Interviewer: What surface does this nanobody cover on its target, a YdhR family protein from Actinomycetota?

The target sequence is: MHAIMITFDLVDMSPERYARVSAELAPSFAAVPGLLTKLWLSDVDHTRRGGLYLFTDAPSADSFLASALARSVAQNPHFGDLNVQRFAVDETATALTQPGITVVPAPVTT

The starting nanobody is: QVQLQESGGGLVQPGGSLRLSCAASGTDYLPLLLGWYRQAPGKERELVASIAVGGVARYAESVEGRFTISRDNVKNTLYLQMNSLKPEDTAMYYCRDRVSESWGQGTQVTVSS

Structure prediction before any mutation:
């Protein structure tokens, strides 16, 4: 598994507007090939927002980062100071901390 | 700030077709989420269809199966193909960047015998 964290500040955009935009974009992220889950992140006392993405493998994560969707997010002026971090998942250690938690894959649309 | 300009409206008979275009300019990035709205006289502006940069589309129930939203990310242009037009489709049609909340000026569609 491969993880990506994308974070940014909201620029000229209220938290309420971001919430509406996020709800409308959610189906687009759910359709990303190889995306197992996306955790939508917020900083309660600041304007920082983001996502933690869990992919089945590194090639799927790479394909997402090269996609028009990811590039459009990265280039949008409403998402300032954008940061991208990539991680391989330590699956052995992660399994030790996930007893009884099942990761449900995103629905596949063909 | 993105600038949006609609075209392709006109007068058409019931059962006819029109294709609307919306050119996005004034930016060097692709809008994340674009939509078509319409406003009939005396009514509120309503969402007709939306499309994300990746191609995921959504439609109002009243137009599903008759209208097709699409976008050309090379030309930065949004389209609405309108088929099987009905008199109730008569409205001013607007393009919107749903992230920046920018509007176009609108193009009139009139469906009349």

Designer: Mainly two helical stretches, target Arg17 to Ser28 and Ala68 to Gln75, plus the loop running on to Phe79. Numbering is sequential along each chain, not an antibody scheme. All structures and outcomes here are computed, not measured in a lab.

Interviewer: Would you expect nanobody Val56 to Ile to destabilise the complex?

Designer: No, the complex is likely stabilised. This CDR2 residue still rests on target Pro27 and Ser28, perhaps fitting better with an extra carbon, and binder Leu33 gains contact with target Val21. The mutant becomes the incumbent, the design later mutations build on.

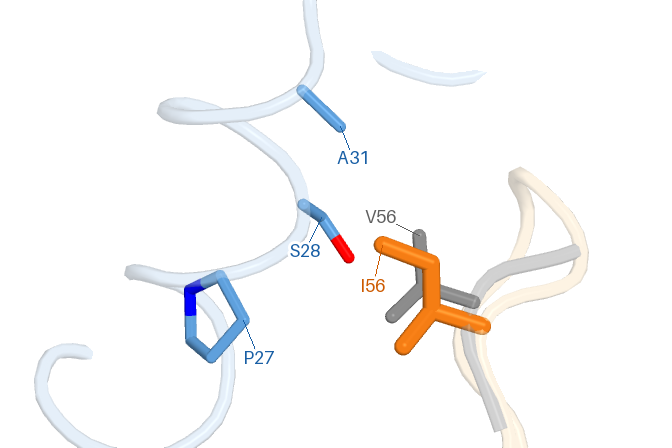
Val56 to Ile, old side chain gray and new orange, with target Pro27, Ser28 and Ala31 in blue. Only one of the repeated predictions is pictured each time, with dashes for its possible hydrogen bonds; a bond that most other predictions lack is treated as absent in the text.

Interviewer: Does the Ser100 to Trp mutant gain or lose affinity?

Designer: It loses much predicted affinity. In CDR3, serine only grazes target Arg17 and His78. Tryptophan lies against target Pro77 and His78 but seems to crowd its neighbours: binder Tyr29 loses target Asn76, and binder Val99 loses target His78.

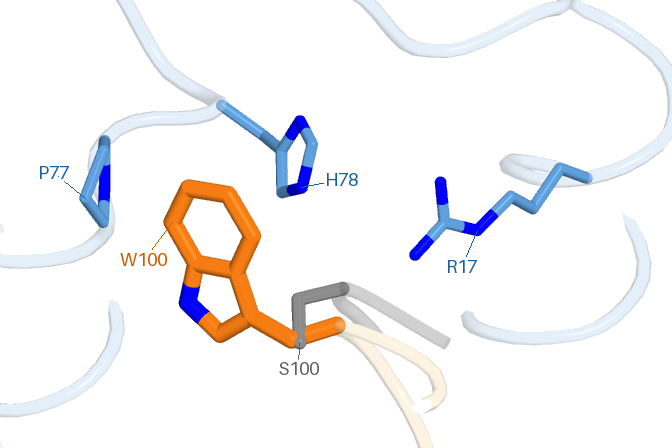
Ser100 to Trp, with target Arg17, Pro77 and His78.

Interviewer: Is Gly54 to Asp beneficial for engaging the target?

Designer: Yes, it is predicted to help, and it is kept. Glycine has no steady contact, whereas aspartate sits against target Ser28 and hydrogen-bonds to it, plausibly anchoring CDR2.

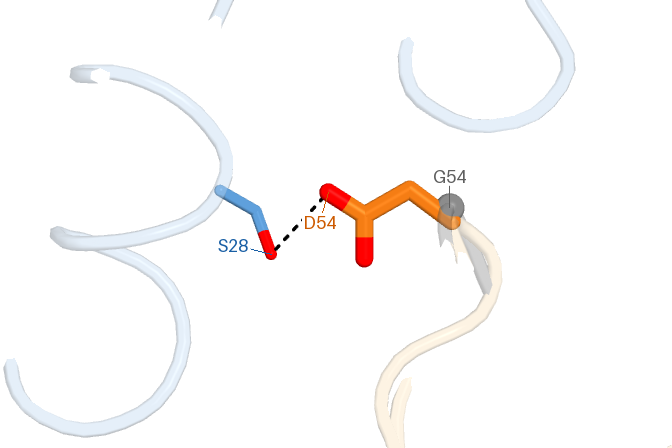
Gly54 to Asp, with target Ser28.

Interviewer: Does Ser100 to Gln make a stronger partner than the incumbent?

Designer: No, a weaker one is predicted. Glutamine merely brushes the surface, while binder Tyr29, Ile56 and Val99 lose target Asn76, Pro27 and His78, respectively.

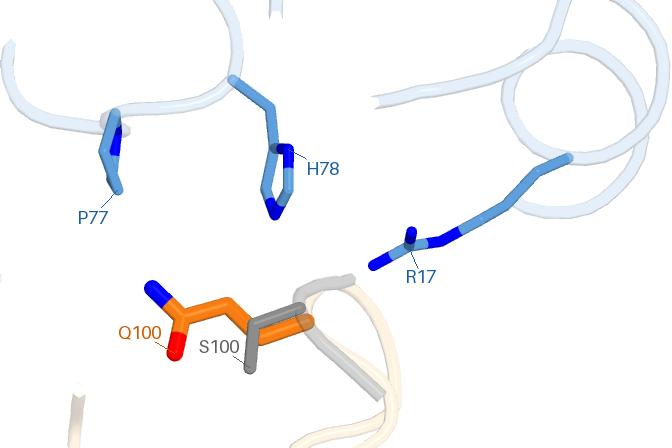
Ser100 to Gln, with target Arg17, Pro77 and His78.

Interviewer: Weaker or stronger: Leu32 to Ser, Asp54 to Gln and Ser100 to Trp together?

Designer: Far weaker, by prediction, with no reliable placement to interpret. The mutant replaces a CDR1 leucine nestled among target Leu25, Ser72, Val73 and Phe79, removes the hydrogen-bonding aspartate and repeats the unfavourable tryptophan, so blame cannot be apportioned.

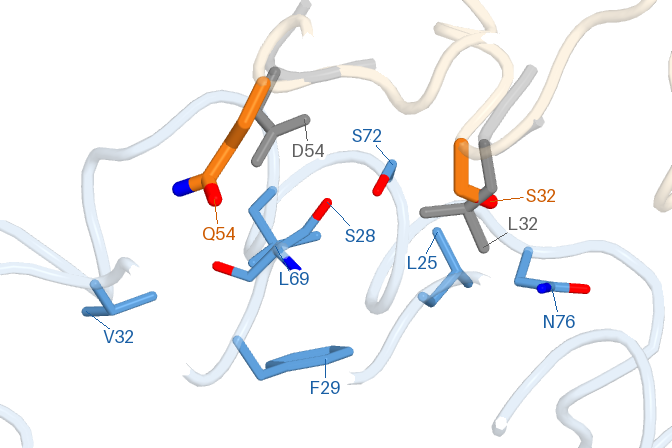
Leu32 to Ser and Asp54 to Gln, with target Leu25, Ser28 and Ser72.

Interviewer: Would Leu32 to Phe destabilise the complex?

Designer: Yes, likely by a lot. The ring keeps leucine's partners and adds target Leu69 and Asn76, but binder Tyr29, Ile56 and Val99 each lose a contact. It may be too bulky to let all three loops settle.

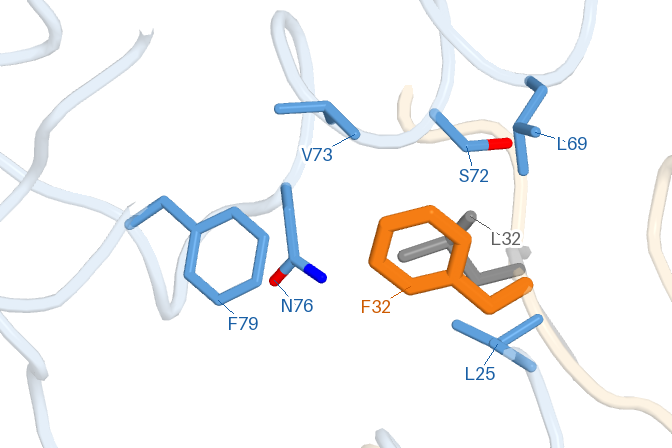
Leu32 to Phe, with target Leu25, Leu69, Val73 and Phe79.

Interviewer: Does Arg58 to Lys gain or lose affinity?

Designer: Neither; predicted affinity is about unchanged. Neither side chain contacts the target steadily from this CDR2 position, and arginine stays.

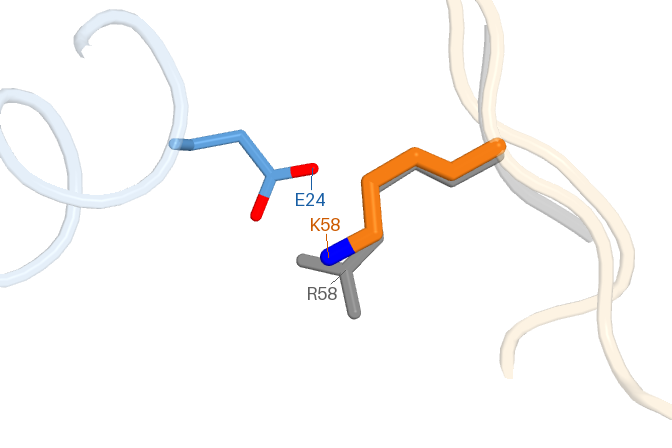
Arg58 to Lys, with target Glu24.

Interviewer: Can Tyr29 to Phe, Ile56 to Ser and Val99 to Leu together be considered beneficial?

Designer: No, the set is modelled as detrimental. Phenylalanine keeps tyrosine's contacts, and leucine adds target Met13 and Phe79, but serine gives up the packing against target Pro27 and Ser28. Binder Arg96 also nears target Arg17, a like charge. Either could hurt, though no mutation is isolated.

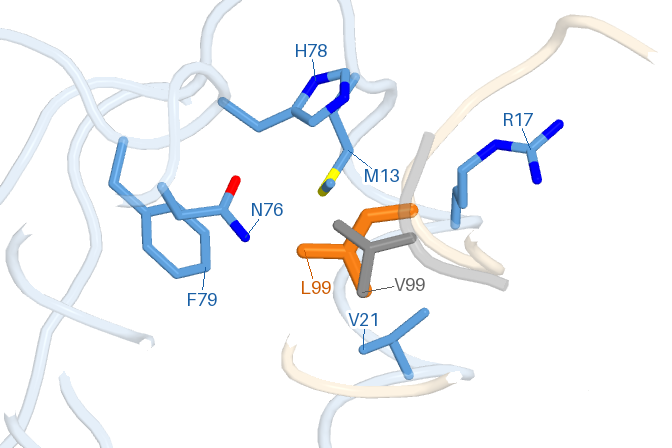
Val99 to Leu, with target Met13, Val21, His78 and Phe79.

Interviewer: Does Val53 to Ser give the target a stronger partner?

Designer: No, an equivalent one is predicted, so valine stays. In CDR2, it leans on target Ala68, Leu69 and Ser72. Serine hydrogen-bonds to target Ser72 and the Ala68 backbone, while binder Leu30 loses its backbone bond to that Ser72. Gains and losses apparently cancel.

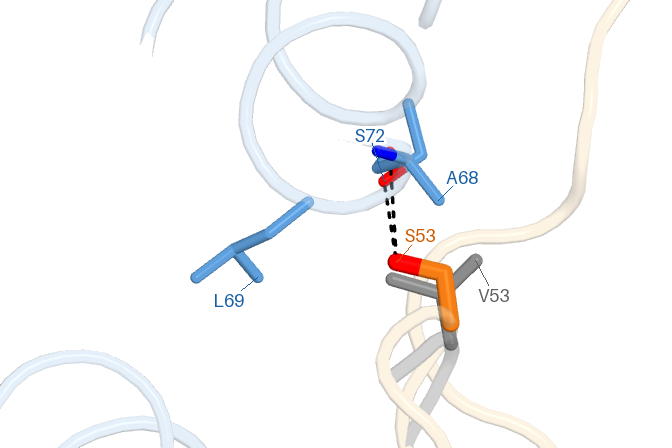
Val53 to Ser, with target Ala68, Leu69 and Ser72.

Interviewer: Weaker or stronger: Ser100 to Trp, now alongside binder Asp54?

Designer: Again far weaker in the prediction. Tryptophan presses on target Pro77 and His78, and binder Val99 again loses that histidine, suggesting competition for space.

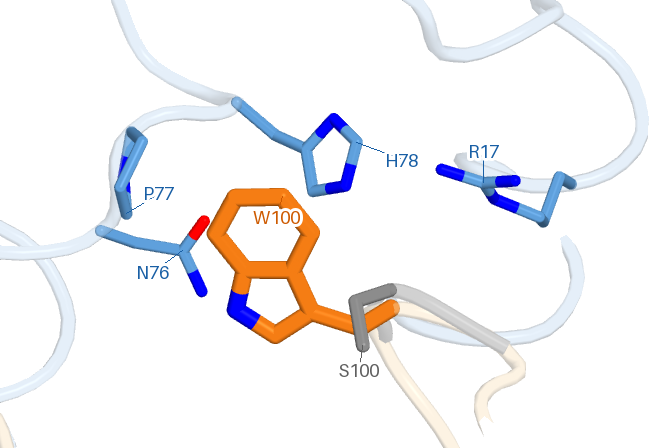
Ser100 to Trp, with target Asn76, Pro77 and His78.

Interviewer: Would you expect Val99 to Phe to destabilise the complex?

Designer: Yes, it likely does. Beyond valine's partners, target Val21 and His78, the ring reaches Met13, Leu25 and Phe79. However, target Arg17 loses packing with binder Glu101 and sits near positively charged binder Arg96, so the bulk may displace CDR3.

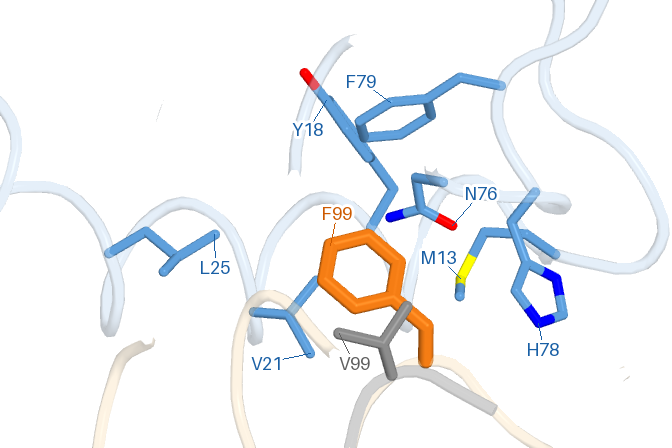
Val99 to Phe, with target Met13, Val21, Leu25 and Phe79.

Interviewer: Tell me whether Leu30 to Asp gains or loses affinity.

Designer: It loses predicted affinity. Both residues make the same backbone hydrogen bond from CDR1 to target Ser72, so the contacts leave this unexplained.

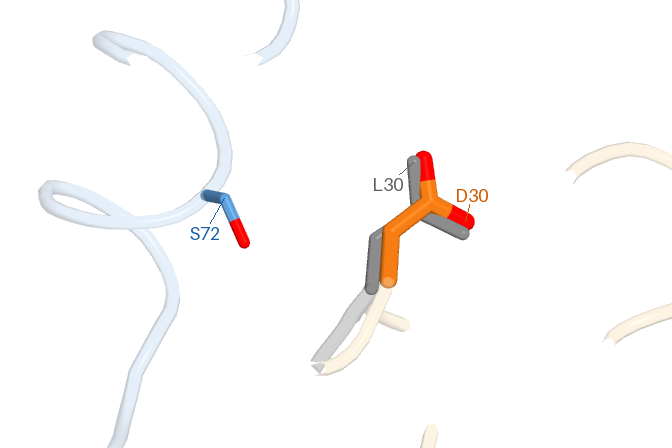
Leu30 to Asp, with target Ser72.

Interviewer: Is Leu32 to Thr beneficial?

Designer: No, it is predicted to be very detrimental. Threonine hydrogen-bonds to target Ser72 but loses Val73 and Phe79, and binder Leu30 loses its backbone bond. A small polar side chain seems a poor filling for this hydrophobic patch.

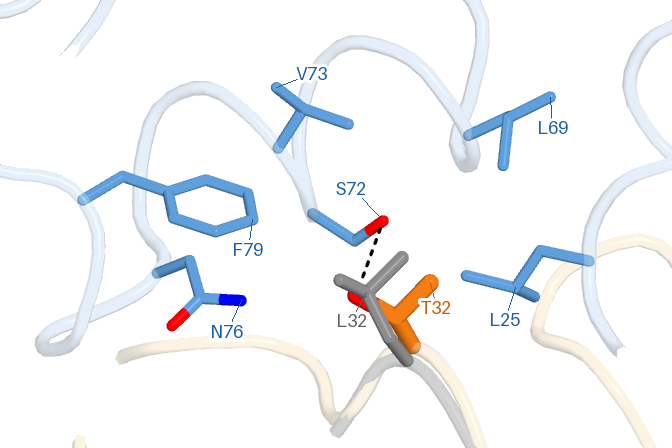
Leu32 to Thr, with target Leu25, Ser72, Val73 and Phe79.

Interviewer: Does Tyr29 to Gln make a stronger partner than the incumbent?

Designer: No, a weaker one is expected. The CDR1 tyrosine spans target Gln75, Asn76 and Pro77; glutamine keeps only Gln75. Aromatic rings pack well against proline, and a new salt bridge from binder Arg58 to target Glu24 apparently cannot compensate.

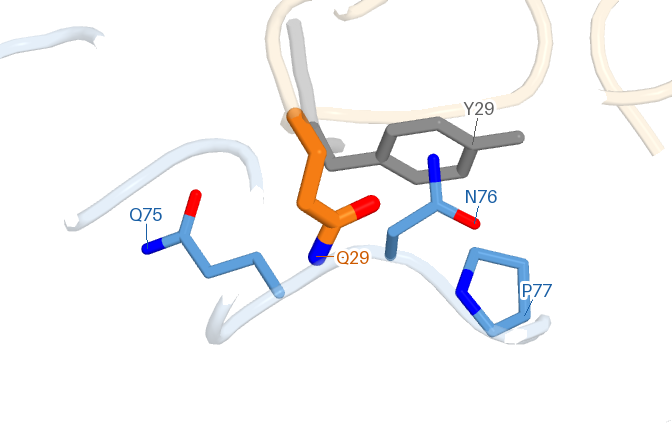
Tyr29 to Gln, with target Gln75, Asn76 and Pro77.

Interviewer: Weaker or stronger: Asp28 to Ile, Tyr29 to Asp and Leu30 to Gln together?

Designer: Far weaker, as computed. Binder Asp28 only skims target Gln75 in the incumbent, whereas positions 29 and 30 already look sensitive. Losing the ring may matter, but the mutant's placement is too uncertain to say.

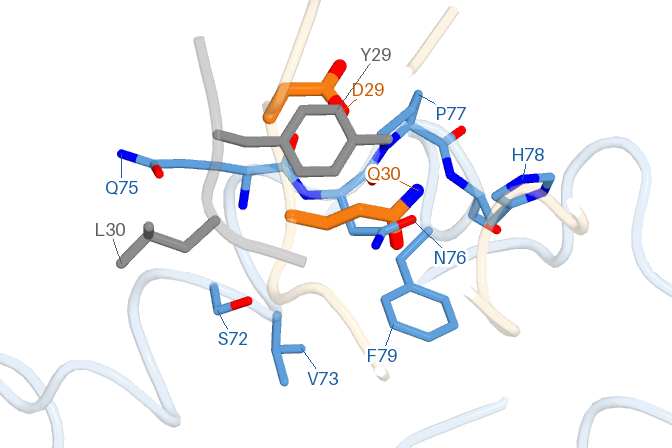
Tyr29 to Asp and Leu30 to Gln, overlaid on the earlier pose, with target Ser72, Gln75 and Pro77.

Interviewer: Would Ser50 to Leu, Arg98 to Glu and Val99 to Ile together destabilise the complex?

Designer: No, it is likely stabilised, and all three are kept. In CDR2, leucine rests on target Glu24, which serine hardly reaches. Position 98 gives up its salt bridge to that glutamate, but binder Arg58 forms one. Isoleucine keeps valine's partners, adds target Met13 and Phe79, and makes a backbone hydrogen bond to target Arg17. Fuller packing may explain the gain, but no single mutation can claim it.

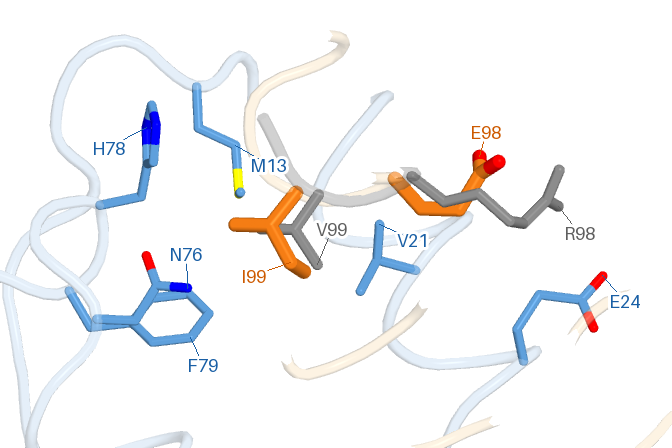
Val99 to Ile and Arg98 to Glu, with target Met13, Val21, Glu24 and Phe79.

Interviewer: Does combining Leu32 to Ile, Ile99 to Leu and Ser100 to Asn gain or lose affinity?

Designer: It loses predicted affinity. Position 32 gains target Leu69 but loses Val73 and Phe79; position 99 trades target His78 for Asn76. Both lose backbone hydrogen bonds, although asparagine bonds to target His78. Side-chain branching may matter, but the effects are entangled.

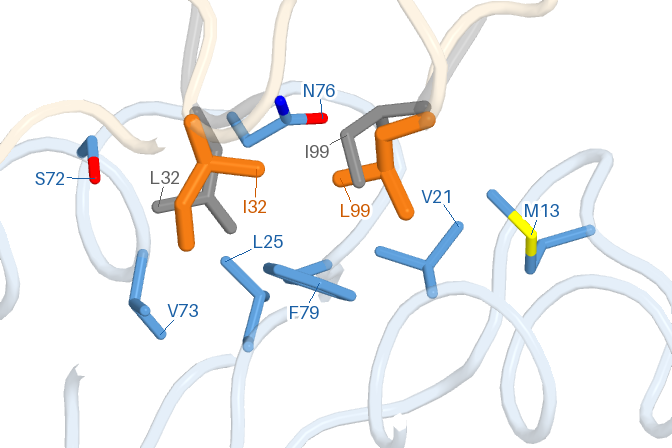
Ile99 to Leu and Leu32 to Ile, with target Val21, Leu25, Val73 and Phe79.

Interviewer: Can Leu50 to Val be regarded as beneficial?

Designer: No, it is predicted to be inconsequential, and leucine stays. The shorter valine scarcely reaches target Glu24, suggesting that this contact contributes little.

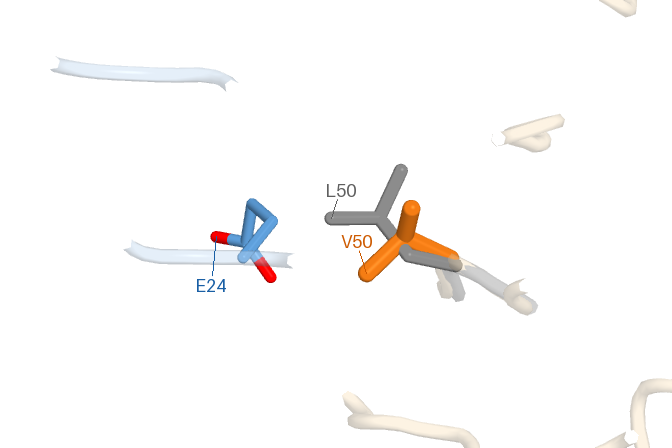
Leu50 to Val, with target Glu24.

Interviewer: Which design is best overall?

Designer: The one carrying Ser50 to Leu, Gly54 to Asp, Val56 to Ile, Arg98 to Glu and Val99 to Ile. It is predicted to bind far better than the start, with a confidently modelled interface.

Its sequence is: QVQLQESGGGLVQPGGSLRLSCAASGTDYLPLLLGWYRQAPGKERELVALIAVDGIARYAESVEGRFTISRDNVKNTLYLQMNSLKPEDTAMYYCRDEISESWGQGTQVTVSS

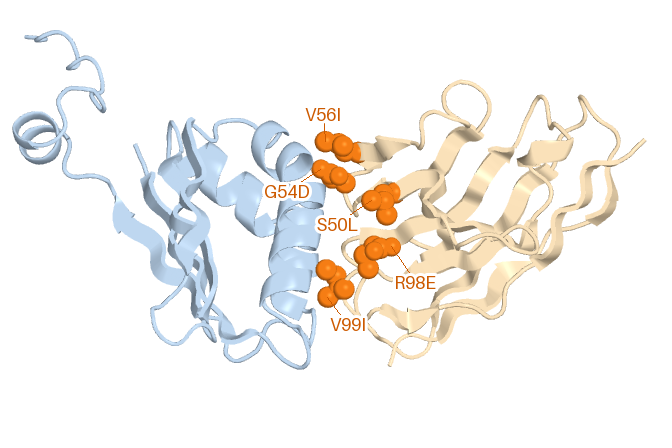
The final complex, target pale blue and binder pale orange, with changed side chains as orange spheres.

Interviewer: What does this target want from a binder?

Designer: The predictions favour medium-sized aliphatic side chains at the centre: binder Leu32 against target Leu25, Val73 and Phe79, and probably binder Ile99 against target Met13, Val21, His78 and Phe79. Around them, they favour an aromatic ring at binder position 29 over target Gln75 to Pro77, aspartate at 54 bonding to target Ser28, and isoleucine at 56 on target Pro27. Binder positions 50 and 53 look more tolerant.

They disfavour phenylalanine at 32 or 99, a small polar residue at 32, aspartate at 30, and tryptophan or glutamine in place of the small serine at 100. Extra contacts at one position seem not to pay when they dislodge its neighbours.